Biochemist: The target is an AlpA family phage regulatory protein from Burkholderiales: MNQQNTAPGADQKPQYARATATAQHLCIGKSTLWQWCGSGPGSRPGFPKPIKAGPKVSLFNITAIEAYLKAQAEQVAP

The starting antibody Fv, numbered sequentially along each chain, is: VH: EVQLVQSGAEVKKPGESLKISCKGSGYSFDKYIIGWVRQMPGKGLEWMGYINPYTGATRYSEKFKVQVTISADKSISTAYLQWSSLKASDTAMYYCARLHIFEGDEDGTDVWGQGTLVTVSS VL: DIVMTQTPLSLSVTPGQPASISCRSSQSLLDSDGVTYLHWYLQKPGQSPQLLIYEASNRASGVPDRFSGSGSGTDFTLKISRVEAEDVGVYYCMQNVDEQYTFGQGTKVEIK

Computed backbone of the complex, before any changes:
Amino acid sequence: MNQQNTAPGADQKPQYARATATAQHLCIGKSTLWQWCGSGPGSRPGFPKPIKAGPKVSLFNITAIEAYLKAQAEQVAP
Amino acid sequence: EVQLVQSGAEVKKPGESLKISCKGSGYSFDKYIIGWVRQMPGKGLEWMGYINPYTGATRYSEKFKVQVTISADKSISTAYLQWSSLKASDTAMYYCARLHIFEGDEDGTDVWGQGTLVTVSS
Amino acid sequence: DIVMTQTPLSLSVTPGQPASISCRSSQSLLDSDGVTYLHWYLQKPGQSPQLLIYEASNRASGVPDRFSGSGSGTDFTLKISRVEAEDVGVYYCMQNVDEQYTFGQGTKVEIK
């Protein structure tokens, strides 16, 4: 019961950030972020994948990731 | 307008507990991390840690991770910095800041609170 | 941990003259995404810090164009082309390439 849900309509516009800023925002390490995106041990099924915005630019949808994490927390009650 | 308003100055004795606050307004509070920065008298800025108010997740600098607790109550748009037992060396100015991390047109905008002066003396 | 070292620690400038502040990091601040995570802040007397320059060379909104940032890797410079009275205060570089915020010691700029 640690988290209050945000109203669904409050997140109209997606917010994007590069990997380092995304990891900081989520309070995790960058290696953990990439592990969540992958397909090996420690990956998260259905995790919102980053999009390619340029040759070296991967952008993470912060809005989608936080919605994903909120949904996971609601499933894992005990 | 986007603002962070901190609780007022505190005068405390060693061993006392303290919880200072940082209230955000004018934006969706839980969409941005809130960081805490210490400035000892006459000294520079030291990062202490931050919190994601939506998830409750925190990350501390190694120096501060056993000395303080960072928390938030997003229902009232407020972040907190808390000591269980103050020391004289905790005398400092404490700032909260909403840090800009998103790509695109919202570049270059940080928002800082006005600071909370904490004085701990015997 | 990444160490941020500023020089000089104090600078006294005649109004209208240029000023230059150096910041050196113990590790590269260039990330694999091509972004340099080096930022500059000004703390005016009695005020909270304010962002001046982000990602080495980009001026934050509302910052006058007399402020410019440059540098790469581990060596960075903040320049003020013509110092004005309202520019007095303490300037800090800060890095966040490693999901930490690490400030330099600060450079106090005064008018002589």

Structural biologist: Every structure and binding outcome here is a computed prediction, not a measurement.

Biochemist: Frankly, is VH T55L bad news for binding?

Structural biologist: No, predicted binding rises sharply. Threonine at this CDR-H2 position has no steady partner, whereas leucine rests against target E66 and L69, probably giving that helix a better nonpolar surface to meet. The pose also shifts: VH Y32 gains hydrogen bonds to the backbone of target Q12 and K13, while VH E103 leaves target Y16. This becomes the baseline.

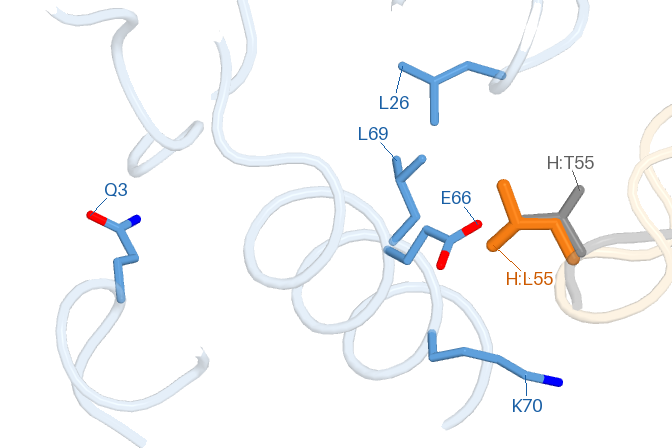
VH T55L near target L26, E66, L69 and K70, with the old side chain gray, the new one orange and target residues blue. Here and below, any dashes link polar atoms that lie close in one sampled model; only those that persist from model to model count as bonds in the text.

Biochemist: Does the antibody bind better with VH L55V + VL S32N?

Structural biologist: No, it is predicted to bind far worse. Valine shortens the side chain that meets target E66 and L69, and VL S32 in CDR-L1 only grazes target K56. That makes valine the likelier cause, but the changes come together and the mutant has no reliable pose.

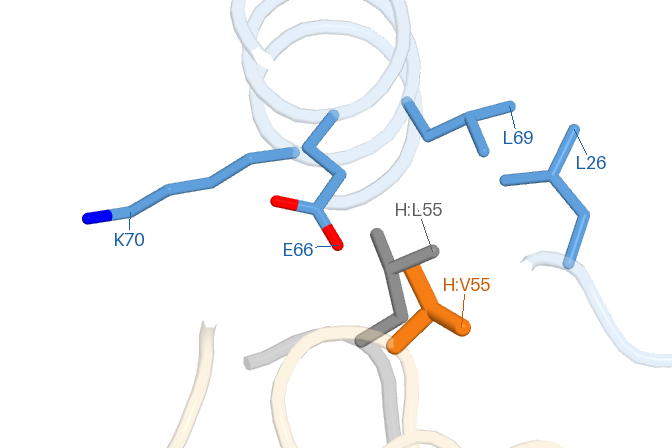
VH L55V with target L26, E66, L69 and K70.

Biochemist: What is the expected outcome of VH K31F + VH E103P?

Structural biologist: Probably much weaker binding. In CDR-H1, phenylalanine lies against target K13, as lysine does. In CDR-H3, proline gives up glutamate's hydrogen bond to target H25 and only brushes target R18 and A21. It may also constrain the loop, though either change could be responsible.

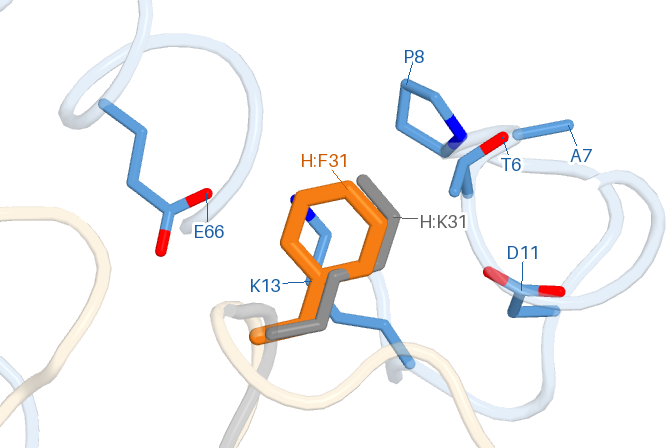
VH K31F with target P8, D11 and K13.

Biochemist: Is the VH K31N mutant a stronger binder?

Structural biologist: No, a far weaker one in the prediction. Asparagine may be too short to replace lysine's contact with target K13, but without a trustworthy pose that remains a guess.

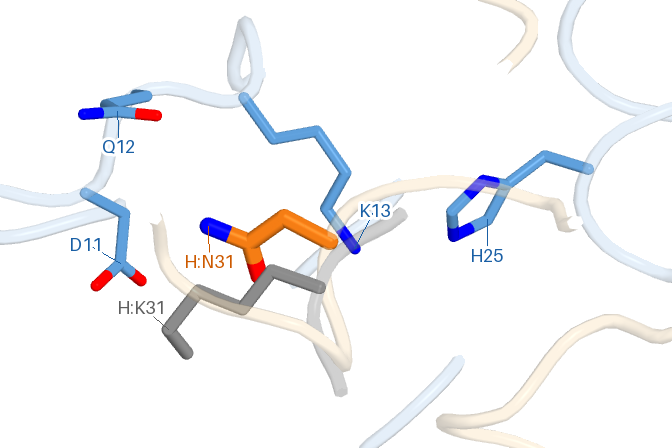
VH K31N laid onto the baseline's pose, with target D11, Q12, K13 and H25.

Biochemist: Is VL V35Y + VL Y101W bad news for binding?

Structural biologist: No, modelled binding improves. Tyrosine in CDR-L1 keeps valine's contact with target R18, and its ring offers arginine a broader face. Nearby, VL D33 gains a salt bridge and VL Y37 a hydrogen bond to that arginine. In CDR-L3, tryptophan leans on target Q24 where tyrosine makes a hydrogen bond, and some contacts with target K30 disappear. The credit can't be divided, and both changes join the baseline.

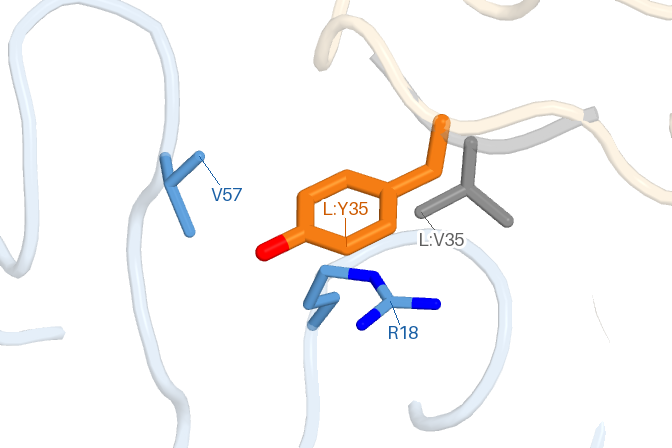
VL V35Y with target R18 and V57.

Biochemist: Does the antibody bind better with VH L55Y?

Structural biologist: No, the prediction is far worse. Tyrosine still meets target E66 and L69 and adds target L26, but VH N52 loses its hydrogen bond to target E66, and VH Y50 its bond to the backbone of target Q24. The bulky ring may push its neighbors out of position.

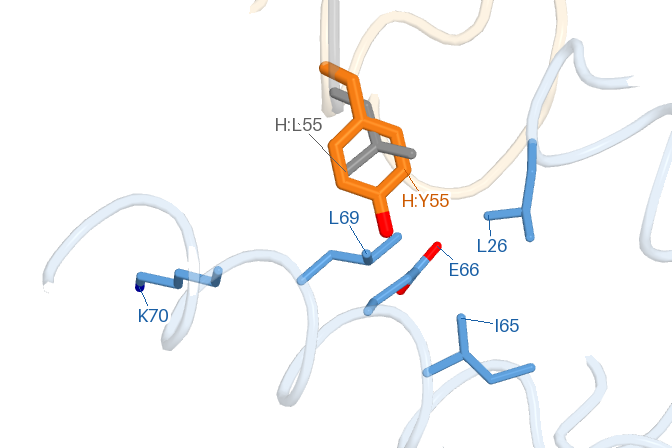
VH L55Y with target L26, I65, E66 and L69.

Biochemist: What should we expect from VH R59A + VL Y37D?

Structural biologist: Probably diminished binding. Alanine in CDR-H2 keeps arginine's contact with target C27 but misses target I28. Aspartate in CDR-L1 loses tyrosine's hydrogen bond to target R18 and scarcely reaches target T20. Neighboring salt bridges to target R18 and K30 also go. Either shortening could be costly.

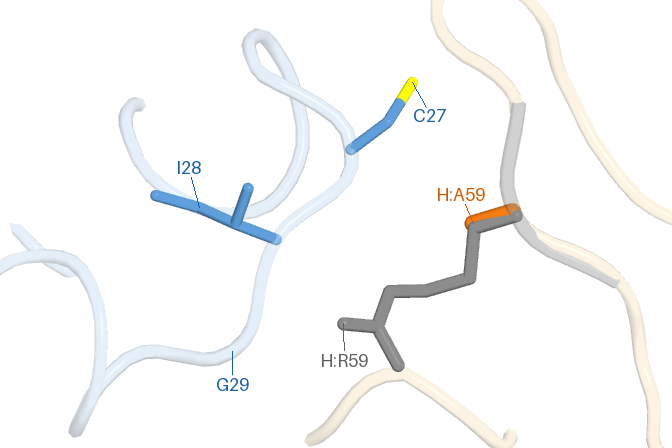
VH R59A with target C27, I28 and G29.

Biochemist: Is the VH I33H mutant a stronger binder?

Structural biologist: No, it is computed to be far weaker. This CDR-H1 isoleucine sits against target H25. Histidine keeps that contact and adds a hydrogen bond to the same residue's backbone, so the contacts don't explain the loss. Burying a polar ring may cost more than the bond repays.

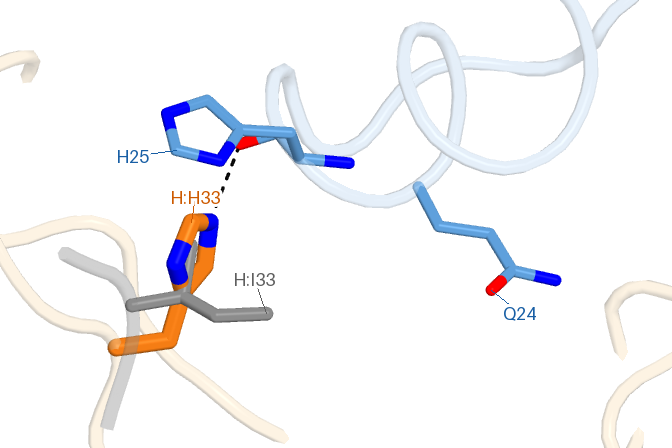
VH I33H with target Q24 and H25.

Biochemist: Plainly, is VH Y32E bad for binding?

Structural biologist: Yes, predicted binding suffers badly. In the current baseline this CDR-H1 tyrosine only skims target D11 and H25. Glutamate skims just the histidine, and VH Y50 loses its bond to the backbone of target Q24. That seems little for so large a drop. Perhaps the ring supports the loop, or target D11 repels the new charge.

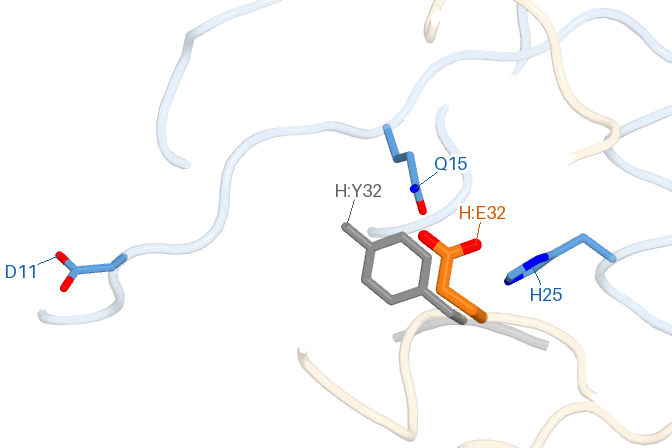
VH Y32E with target D11, Q15 and H25.

Biochemist: Does the antibody bind better with VH N52H?

Structural biologist: No, it is expected to bind far worse. Asparagine in CDR-H2 hydrogen-bonds to target E66 and the backbone of target H25. Histidine still bonds to both residues but loses the backbone link, and VH Y50 comes away from target Q24. The site seems to suit a compact amide.

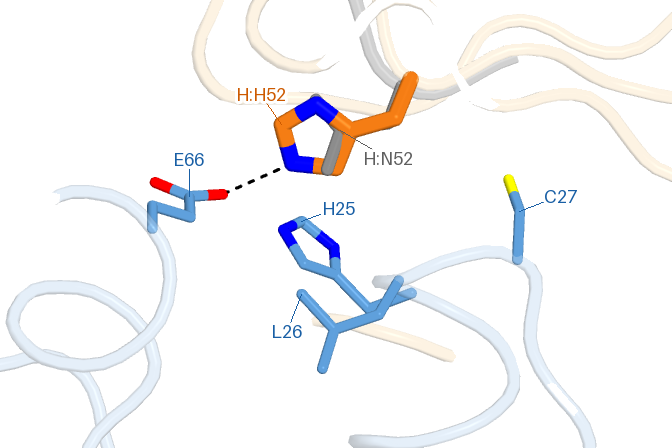
VH N52H with target H25, L26, C27 and E66.

Biochemist: What is the expected outcome of VH L99P?

Structural biologist: Probably improved binding. Leucine in CDR-H3 makes no lasting target contact, and proline hardly reaches target Q24, so it may act by shaping the loop. VH I33 now meets target Q24, VH R59 bonds to the backbone of target I28, and the VL V97 backbone bonds to target K30, although some other contacts with target Q24 go. Proline joins the baseline.

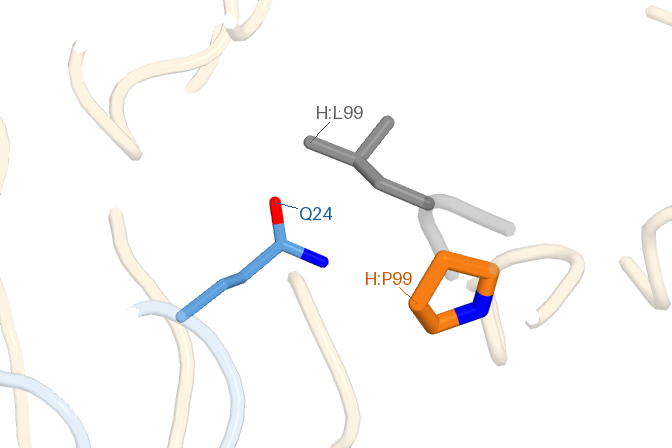
VH L99P with target Q24.

Biochemist: Is the VH L55T mutant a stronger binder?

Structural biologist: No, it is predicted to be weaker. Restoring threonine loses target L69 and leaves only a glancing contact with target E66. The VH Y54 backbone also loses its bond to target K70. Leucine's nonpolar reach appears to matter in this baseline too.

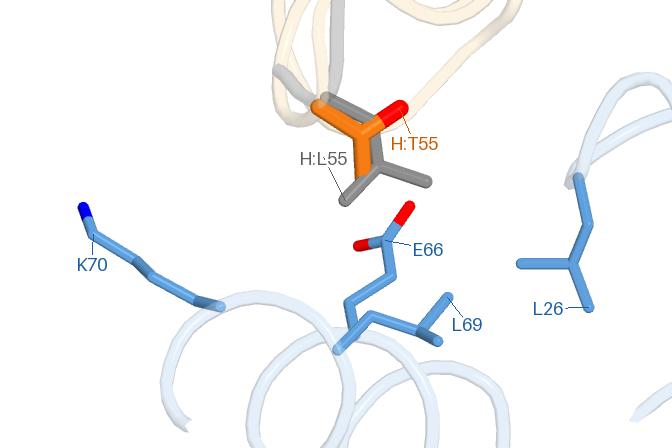
VH L55T with target L26, E66, L69 and K70.

Biochemist: Is VH E103S + VL Y35F bad news for binding?

Structural biologist: No, the prediction is about neutral, and the baseline stays. Serine gives up glutamate's salt bridge and hydrogen bond with target R18, only brushing target Y16 through R18. Phenylalanine keeps tyrosine's contact with that arginine. Both the acid and the tyrosine hydroxyl look dispensable, unless the changes offset each other.

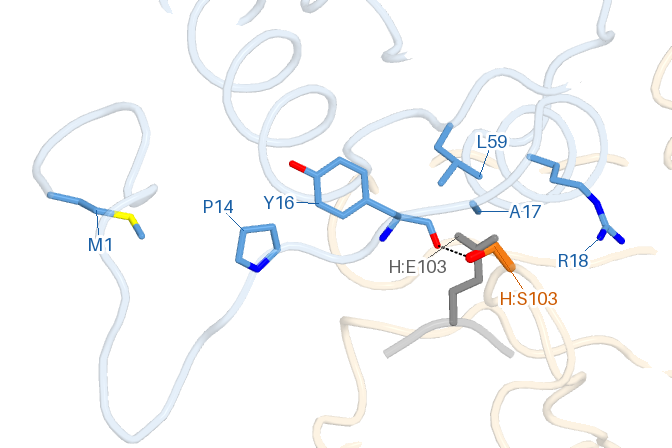
VH E103S with target Y16, A17, R18 and L59.

Biochemist: Does the antibody bind better with VH K31D + VL Y37N?

Structural biologist: No, modelled binding is far worse. Aspartate adds a salt bridge to the existing contact with target K13, but asparagine loses tyrosine's bond to target R18 and most of its contact with target T20. Bonds to target I28 and K30 vanish too. I can't separate the changes, but a new charge pair evidently guarantees nothing.

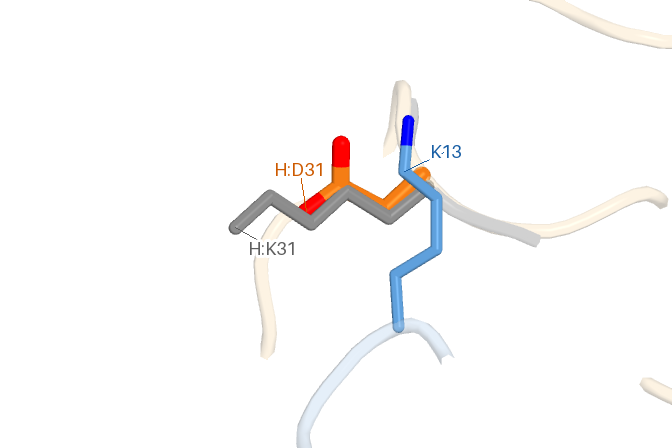
VH K31D with target K13.

Biochemist: What should we expect from VH Y50H?

Structural biologist: Probably unchanged binding, so the baseline keeps tyrosine. This CDR-H2 ring lies against target Q24 and C27, while histidine instead bonds to the backbone of target Q24. VH E103 also picks up target Y16 and L59. The gains and losses may roughly cancel.

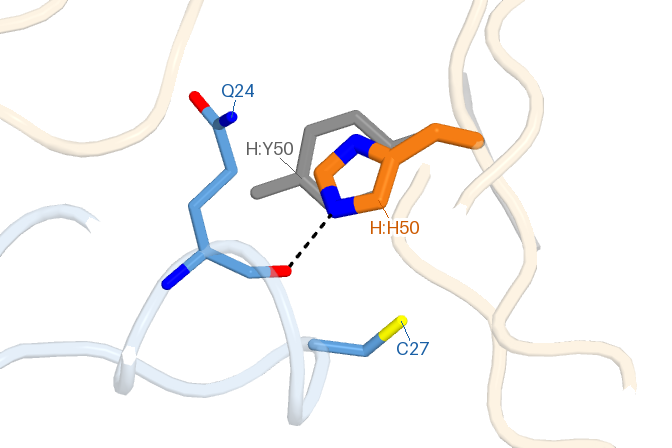
VH Y50H with target Q24 and C27.

Biochemist: Is the VH I33R mutant a stronger binder?

Structural biologist: No, it is predicted to be far weaker. Arginine meets target Q24 and H25 as isoleucine does, but CDR-L3 loses contacts with target A23, G29 and K30, even as new bonds form to target Q24. As with histidine, a larger polar side chain seems ill suited here.

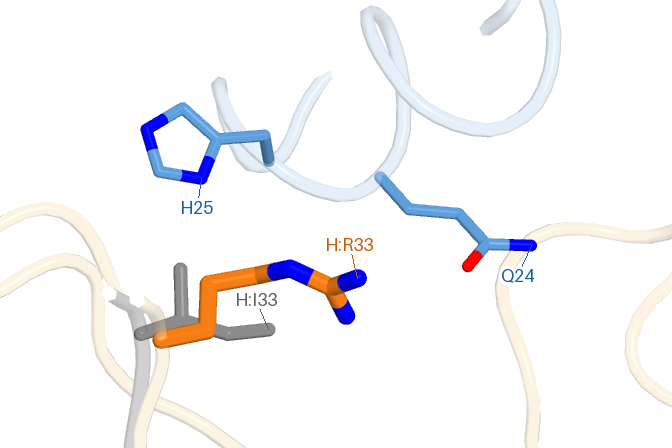
VH I33R with target Q24 and H25.

Biochemist: Which design comes out best overall?

Structural biologist: The one carrying VH T55L + VH L99P + VL V35Y + VL Y101W. It is predicted to bind far better than the start, with a confidently modelled interface. Its sequence is: VH: EVQLVQSGAEVKKPGESLKISCKGSGYSFDKYIIGWVRQMPGKGLEWMGYINPYLGATRYSEKFKVQVTISADKSISTAYLQWSSLKASDTAMYYCARPHIFEGDEDGTDVWGQGTLVTVSS VL: DIVMTQTPLSLSVTPGQPASISCRSSQSLLDSDGYTYLHWYLQKPGQSPQLLIYEASNRASGVPDRFSGSGSGTDFTLKISRVEAEDVGVYYCMQNVDEQWTFGQGTKVEIK

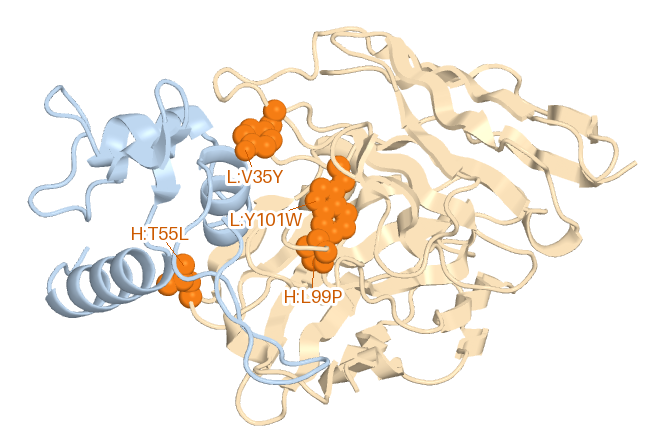
The whole final complex, with the target pale blue, the binder pale orange and side chains that differ from the start as orange spheres.

Biochemist: So what does this target want from a binder?

Structural biologist: The predictions favor medium-sized aliphatic side chains at two sites: leucine at VH 55 against target E66 and L69, and isoleucine at VH 33 against target Q24 and H25. They also favor a compact asparagine at VH 52 linking target H25 and E66, lysine and tyrosine at VH 31 and 32 beside target K13, and proline at VH 99.

On VL, they favor surrounding target R18 with rings at 35 and 37 and acids at 33 and 55, with VL D31 and E99 pairing with target K30 and VL W101 meeting target Q24. That advice is less certain, since it rests on contacts and paired changes.

VH 50 appears to tolerate histidine, and VH 103 serine, at least alongside VL Y35F. The predictions argue against shorter or aromatic side chains at VH 55, large polar ones at VH 33, histidine at VH 52, asparagine at VH 31, glutamate at VH 32 and, more tentatively, small polar replacements for VL Y37.